Side-chain replacements in a minibinder against a helix-turn-helix protein

The starting design was a 75-residue minibinder that laid two helices against a largely helical patch of its target, a helix-turn-helix domain-containing protein from Actinomycetes.

Target sequence: MDASPTTEQRAYASPQRHAPTLAEIRGWPATVDVPAAALALGLSRSHAYALARAGQFPAQVLIAGGRMRVITASLLELLSCGPERPASGHIGGVA

Starting binder: SPMTQRIIRELHAMIDAVDEKYGLDEKLMFQLTDIIIAMDRADKKGESPEVIIELITLALKTIKEITERKKAAQQ

Structure prediction before any mutation:
């Protein structure tokens, strides 16, 4: 068993189900880059960048000094309560 | 069109592979994703197939050029 390394090494970006946990996200800085947010949301990097560039990213994005940053609190709101809970048949508890 | 959207997904996968292998900064990532955004917009507005093909061609050329530049820079 190559072990579950301790917390500081869990974010090595495996293609498997290694999205960060809510506890890990609560420890993030107030803003993170698009790739980190993509991992939290299960989006590929290029798709996340395209959504952010088009103004369609599911979390709050700010542009500071020519860089895109994702507001960590907005990720937590999405992941803790689910996105706006639409009335359609695609709610958070159903595939 | 479903075909154009499938091609868009394939282009995303190609960009992600290049990014994983060579690393793309935000400038290069936006250069590539801007073409995909234009392609998606053109598809949804019902632009002609010629416009879509030109955008696909541009995306593939740009991916190739960036890949070759990154390959040369690693040597």
């Amino acid at each position: 068993m190559d072990a579950s390394p301790t917390t500081e090494q869990r974010a090595y970006a495996s293609p498997q189900r290694h999205a960060p946990t809510l506890a890990e996200i609560r420890g993030w800085p107030a803003t993170v880059d698009v790739p980190a947010a993509a991992l939290a949301l299960g989006l590929s990097r290029s798709h996340a960048y395209a959504l952010a560039r088009a103004g369609q990213f599911p979390a709050q994005v700010l542009i500071a000094g020519g860089r895109m940053r994702v507001i960590t609190a907005s990720l937590l709101e999405l992941l803790s309560c689910g996105p706006e809970r639409p009335a359609s048949g695609h709610i958070g508890g159903v595939a | 069109s479903p075909m154009t959207q499938r091609i868009i997904r394939e282009l995303h996968a190609m960009i992600d592979a290049v990014d994983e292998k060579y690393g793309l900064d935000e400038k290069l990532m936006f250069q590539l994703t801007d073409i995909i955004i234009a392609m998606d917009r053109a598809d949804k507005k019902g632009e002609s197939p010629e416009v879509i093909i030109e955008l696909i061609t541009l995306a593939l050329k740009t991916i190739k050029e960036i890949t070759e530049r990154k390959k040369a820079a690693q040597q």

On the binder's first helix, His12, Ile15 and Asp16 gathered around target Ser46, while Asp19 formed a salt bridge with target Arg45. On the second, Glu26, Met29 and Phe30 lay against target Tyr49, Thr33 and Ile37 met target Ala50, and Asp34 paired with target Arg53. None of these binders was made or assayed, so all structures and binding effects are computed predictions. Each mutant was built from the best design so far, called the incumbent, and compared with it.

The double replacement Ile15Lys/Thr33Ile gave a far lower predicted affinity. Both original side chains had touched target Ser46, and the mutant could not be placed reliably on the target. A new charge and a bulkier side chain may have been hard to accommodate around that serine, but their effects were not separated.

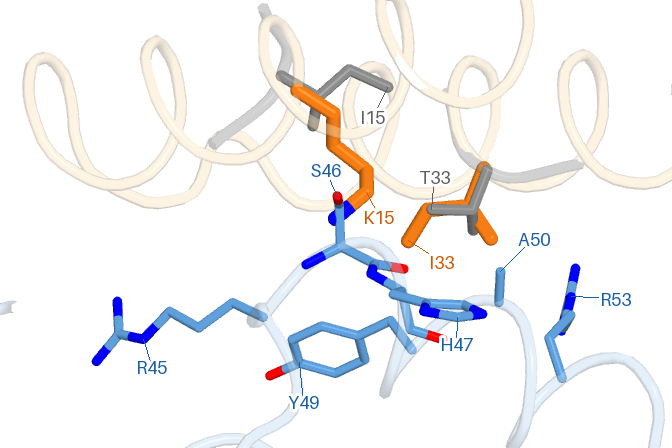
Ile15Lys/Thr33Ile overlaid on the incumbent's pose, with old side chains in gray, new ones in orange, and target residues including Ser46 and Ala50 in blue. Here and below, any dashes link polar atoms that lie close in one sampled model; the text follows the consensus of the predictions, so the two can differ.

Ile15Val lowered the predicted affinity. Valine, one carbon smaller, still reached target Ser46, but binder His12 no longer rested against that residue. The extra carbon of isoleucine may have helped to maintain a close fit.

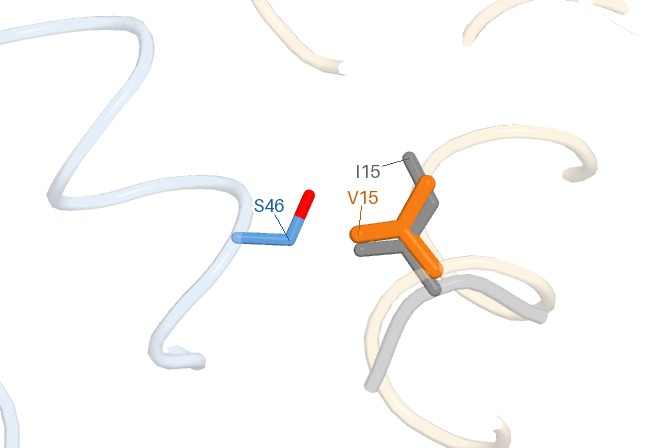
Ile15Val beside target Ser46.

With Glu26Asn/Ile37Lys, predicted affinity fell sharply. Glu26 had touched target Tyr49, and Ile37 had covered target Ala50, Arg53 and Ala54; the mutant had no dependable binding geometry. Lysine would plausibly suit neither the nonpolar alanines nor the positive arginine, although the lost glutamate could also have mattered.

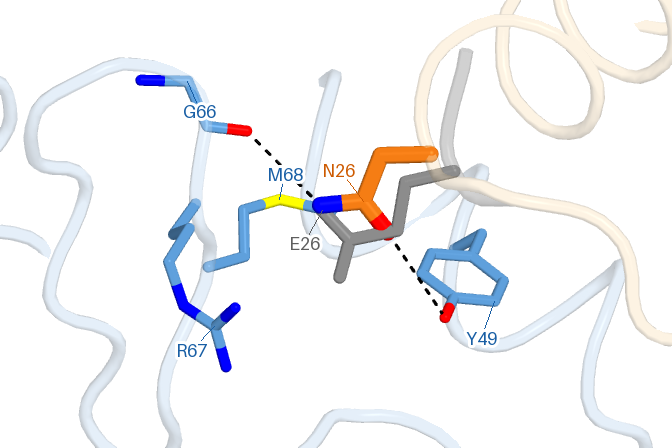
Glu26Asn near target Tyr49, Arg67 and Met68.

Met29Phe raised the predicted affinity, and this mutant became the incumbent. Phenylalanine kept methionine's contacts with target Ser46 and Tyr49 and also reached Arg45, suggesting that a broad, rigid ring filled the space better. Binder Glu26 gained contact with target Arg67 and a hydrogen bond to the Met68 backbone, and binder Asp16 bonded to the target Arg45 backbone. Some interactions of binder His12, Asp16 and Thr33 with target Ser46 were lost in exchange.

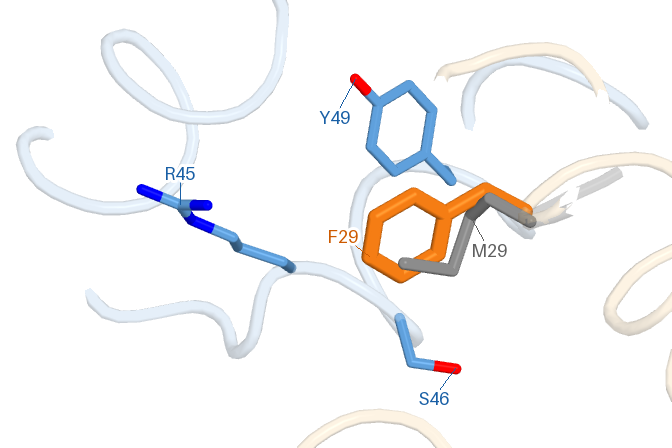
Met29Phe among target Arg45, Ser46 and Tyr49.

Predicted affinity was much lower for Phe29Met/Phe30Tyr. Restoring methionine gave up the ring's contact with target Arg45, while tyrosine at position 30 met target Tyr49, Arg53 and Met68, as phenylalanine had. Undoing the previous gain probably explained part of the decline, and the added hydroxyl may have carried its own cost.

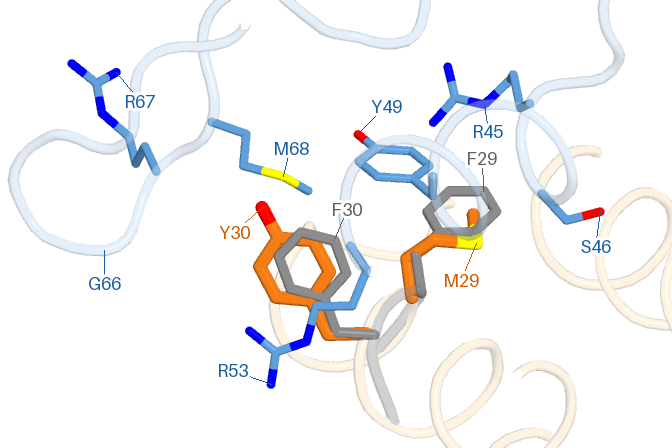
Phe29Met/Phe30Tyr with target Arg45, Tyr49, Arg53 and Met68.

Asp34Gly greatly lowered the predicted affinity. The salt bridge to target Arg53 gave way to a glancing contact, and a new hydrogen bond from the binder Phe30 backbone to that arginine evidently did not compensate. Glycine also tends to destabilize helices.

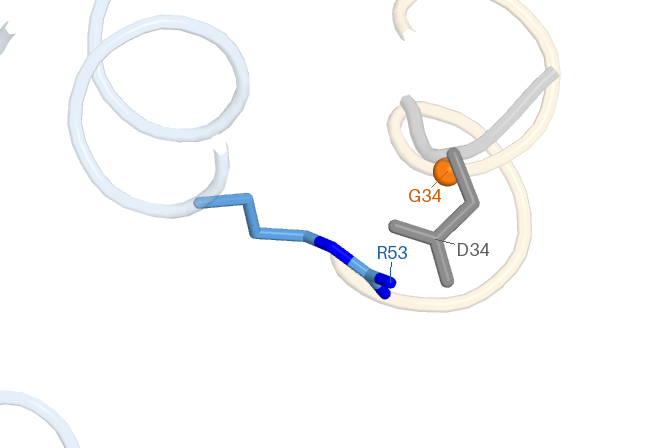
Asp34Gly beside target Arg53.

Asp34Ala likewise left the predicted affinity far lower, and no convincing complex emerged. Alanine favors helices but cannot pair with target Arg53. Taken together, the two mutants at this position pointed to the missing carboxylate, more than backbone flexibility, as the likely cause.

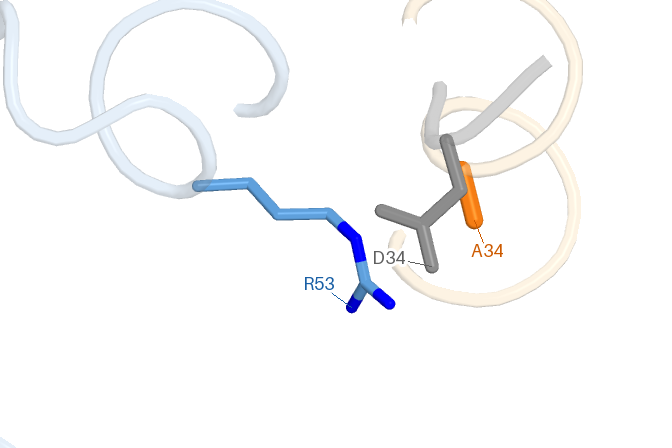
Asp34Ala facing target Arg53.

A large drop in predicted affinity followed Ile15Leu. Isoleucine had rested against target Ser46, whereas its isomer left the binder's placement uncertain. The two differ only in where they branch, so this result, like that for valine, suggested that position 15 needed a particular shape as well as hydrophobicity.

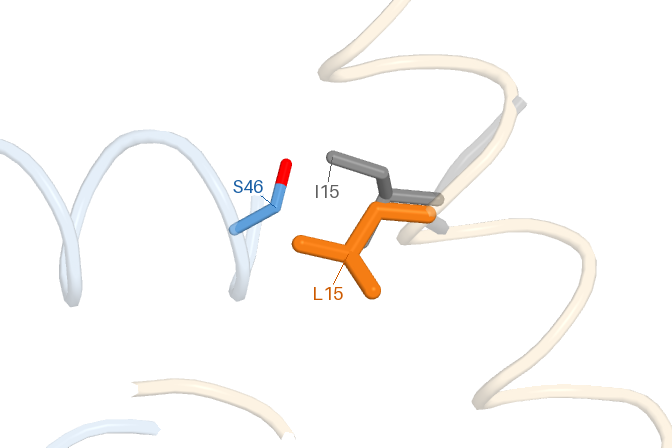
Ile15Leu next to target Ser46.

The mutant Glu26Asp/Phe29Tyr had a lower predicted affinity. The shorter acid kept the hydrogen bond to the target Met68 backbone and added one to Tyr49, but no longer nestled against Arg67 and Met68. Tyrosine retained the contacts of Phe29, while binder Asp16 gained contact with target Arg45 and lost its bond to Ser44. Either the shorter reach or the new hydroxyl could have been responsible.

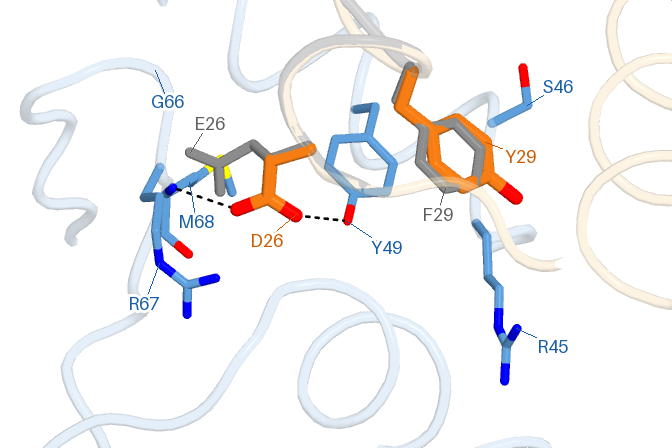
Glu26Asp/Phe29Tyr near target Arg45, Tyr49, Arg67 and Met68, with the earlier binder overlaid on the mutant's pose.

Phe30Ile gave a higher predicted affinity and joined Phe29 in the incumbent. Isoleucine gave up target Tyr49 but stayed against Arg53 and Met68. Binder Thr33 regained contact with target Ser46, and binder Asp34 kept its salt bridge while otherwise easing away from target Arg53. The smaller side chain may have let the helix settle more favorably.

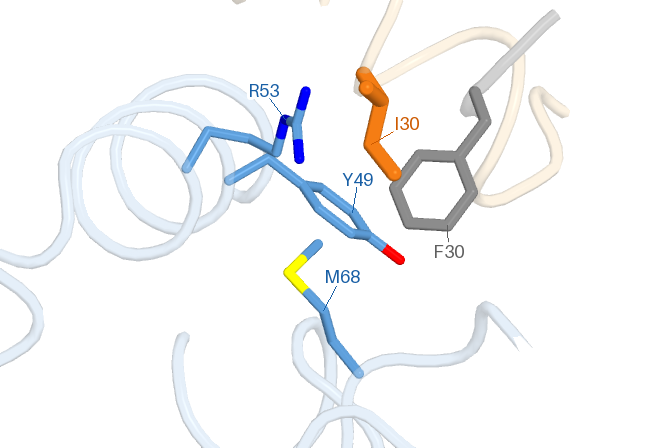
Phe30Ile among target Tyr49, Arg53 and Met68.

Predicted affinity dropped steeply with Asp16Ser. Aspartate had hydrogen-bonded to target Ser44 and to the backbone of Arg45 and Ser46, whereas serine only grazed Ser44 and Ser46. A carboxylate suits the exposed backbone amides at the start of a helix, and serine probably lacked both the reach and the charge to substitute.

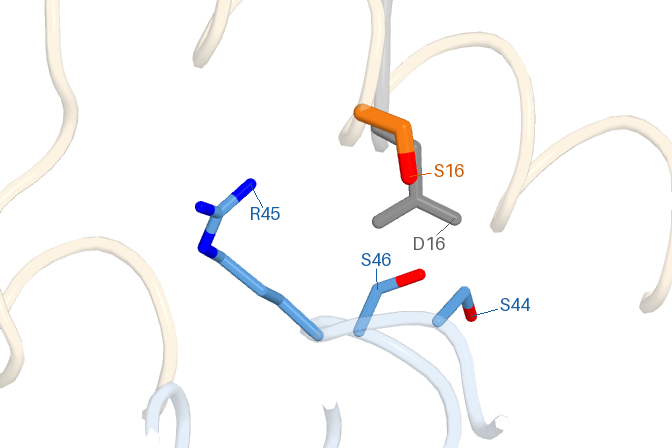
Asp16Ser opposite target Ser44, Arg45 and Ser46.

For Ile36Lys, predicted affinity was far lower, with no well-defined complex. Ile36 had made no consistent contact with the target, so lost contacts did not explain the result. The lysine may have disturbed the binder's own fold.

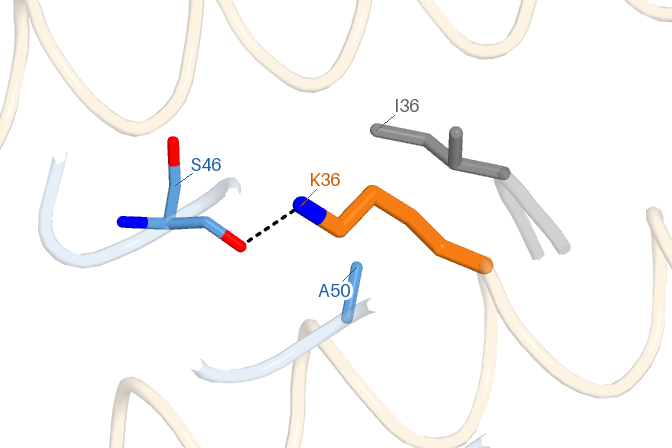
Ile36Lys with target Ser46 and Ala50.

Phe29Val/Asp34Glu also lowered the predicted affinity by a wide margin. It removed the ring that had spanned target Arg45, Ser46 and Tyr49 and lengthened the acid paired with target Arg53. No trustworthy arrangement was found, and the loss could not be assigned to either replacement.

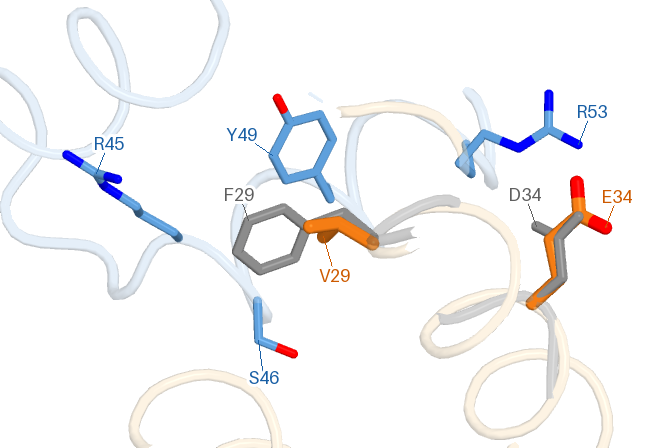
Phe29Val/Asp34Glu overlaid on the incumbent's pose, with target Arg45, Ser46, Tyr49 and Arg53.

With Asp19Glu/Glu26Asp, the predicted affinity was much lower. The original acids had engaged target Arg45 and the Tyr49, Arg67 and Met68 cluster, respectively, but the mutant's binding mode was unresolved. Since both charges were preserved, side-chain length apparently mattered at one or both positions.

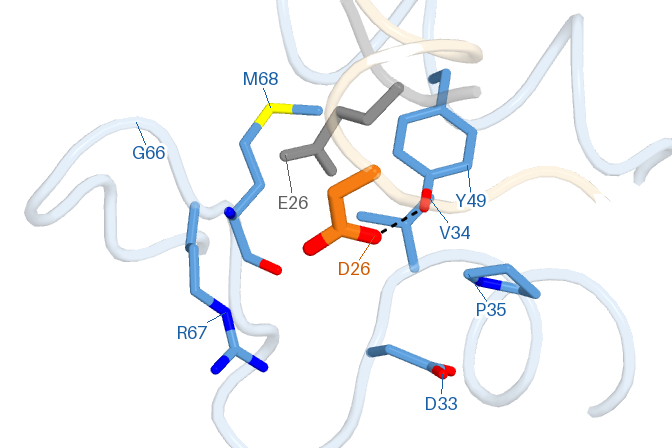
Glu26Asp near target Tyr49, Arg67 and Met68.

Asp19Leu sent the predicted affinity far below the incumbent's. Leucine branches like aspartate but has no charge for a salt bridge with target Arg45, and the binder could no longer be positioned with confidence. That ion pair was probably an important anchor.

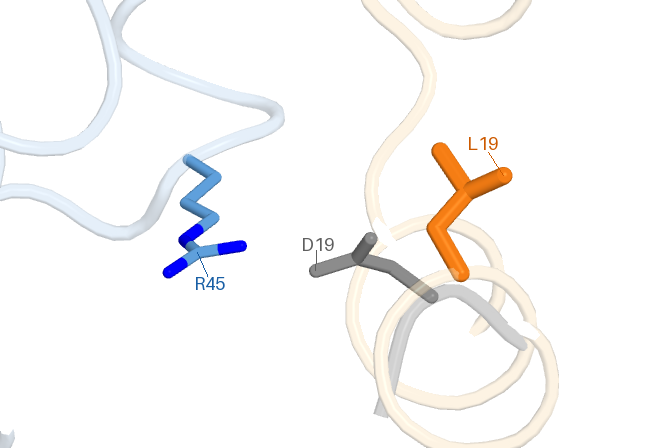
Asp19Leu overlaid on the incumbent's pose beside target Arg45.

Glu26Lys/Ile30Gln produced a much lower predicted affinity. One replacement reversed a charge beside target Arg67, and the other put a polar amide where isoleucine had met target Arg53 and Met68. Either mismatch might account for the absence of a reliable complex.

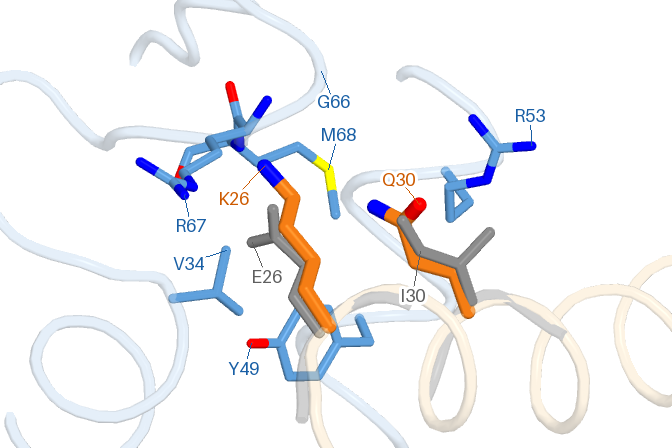
Glu26Lys/Ile30Gln overlaid on the incumbent's pose, with target Tyr49, Arg53, Arg67 and Met68.

Predicted affinity was higher for Lys27Asp/Ile37Val, and both replacements were kept. Valine still covered target Ala50 and Ala54 but no longer reached Arg53, while neither residue at position 27 touched the target consistently. Binder Glu26 gained a hydrogen bond to target Tyr49, and binder Asp16 lost its bond to the target Arg45 backbone. Added negative charge may have suited this arginine-rich site, or valine may have fitted better; the contacts did not settle the question.

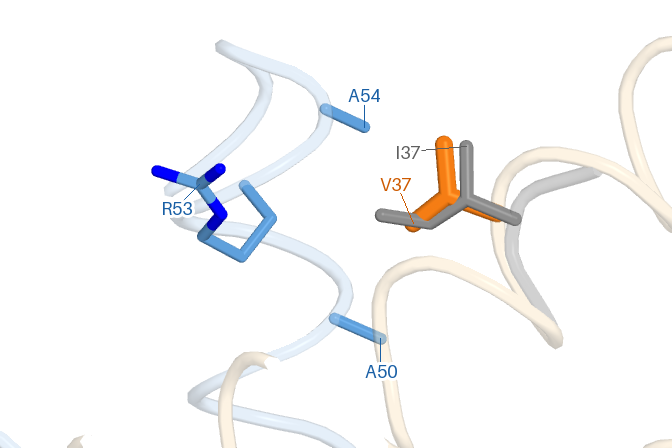
Ile37Val with target Ala50, Arg53 and Ala54.

The best design overall thus carried Lys27Asp/Met29Phe/Phe30Ile/Ile37Val. Its predicted affinity was far higher than that of the starting design, and its interface was modelled with confidence.

Final binder: SPMTQRIIRELHAMIDAVDEKYGLDEDLFIQLTDIIVAMDRADKKGESPEVIIELITLALKTIKEITERKKAAQQ

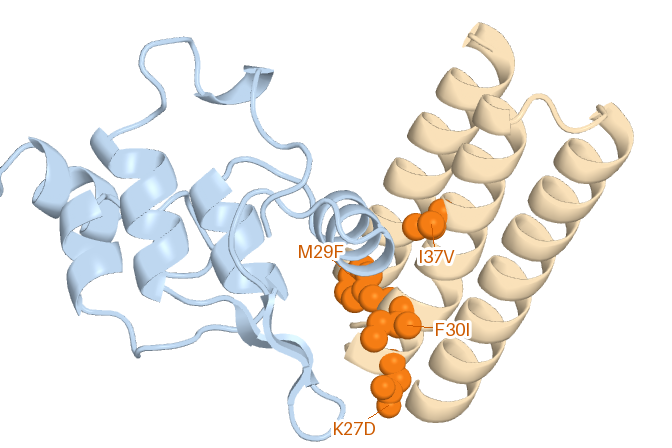
The whole final complex, with the target in pale blue, the binder in pale orange, and the side chains that differ from the start as orange spheres.

For this target, the predictions favored a closely fitted nonpolar center bordered by acidic side chains. The binder's acids were Asp16 against target Ser44 and the start of the adjoining helix, Asp19 against Arg45, Asp34 against Arg53, and Glu26 reaching Tyr49, Arg67 and Met68. In the center, the preferred binder residues were isoleucine at 15 against target Ser46, phenylalanine at 29 across Arg45, Ser46 and Tyr49, and isoleucine rather than a ring at 30. Valine at 37, over the target's two alanines, was favored together with aspartate at 27, though neither was tried alone. Binder His12 and Thr33 completed the enclosure of target Ser46, but their individual importance remained unexamined.

The predictions argued against removing the interface carboxylates and against putting lysine in place of the binder's isoleucines, although only Ile36Lys isolated that change. They also gave little reason to assume that a conservative replacement was safe, since shifting a branch point or exchanging the lengths of two acids was enough to lower predicted affinity sharply.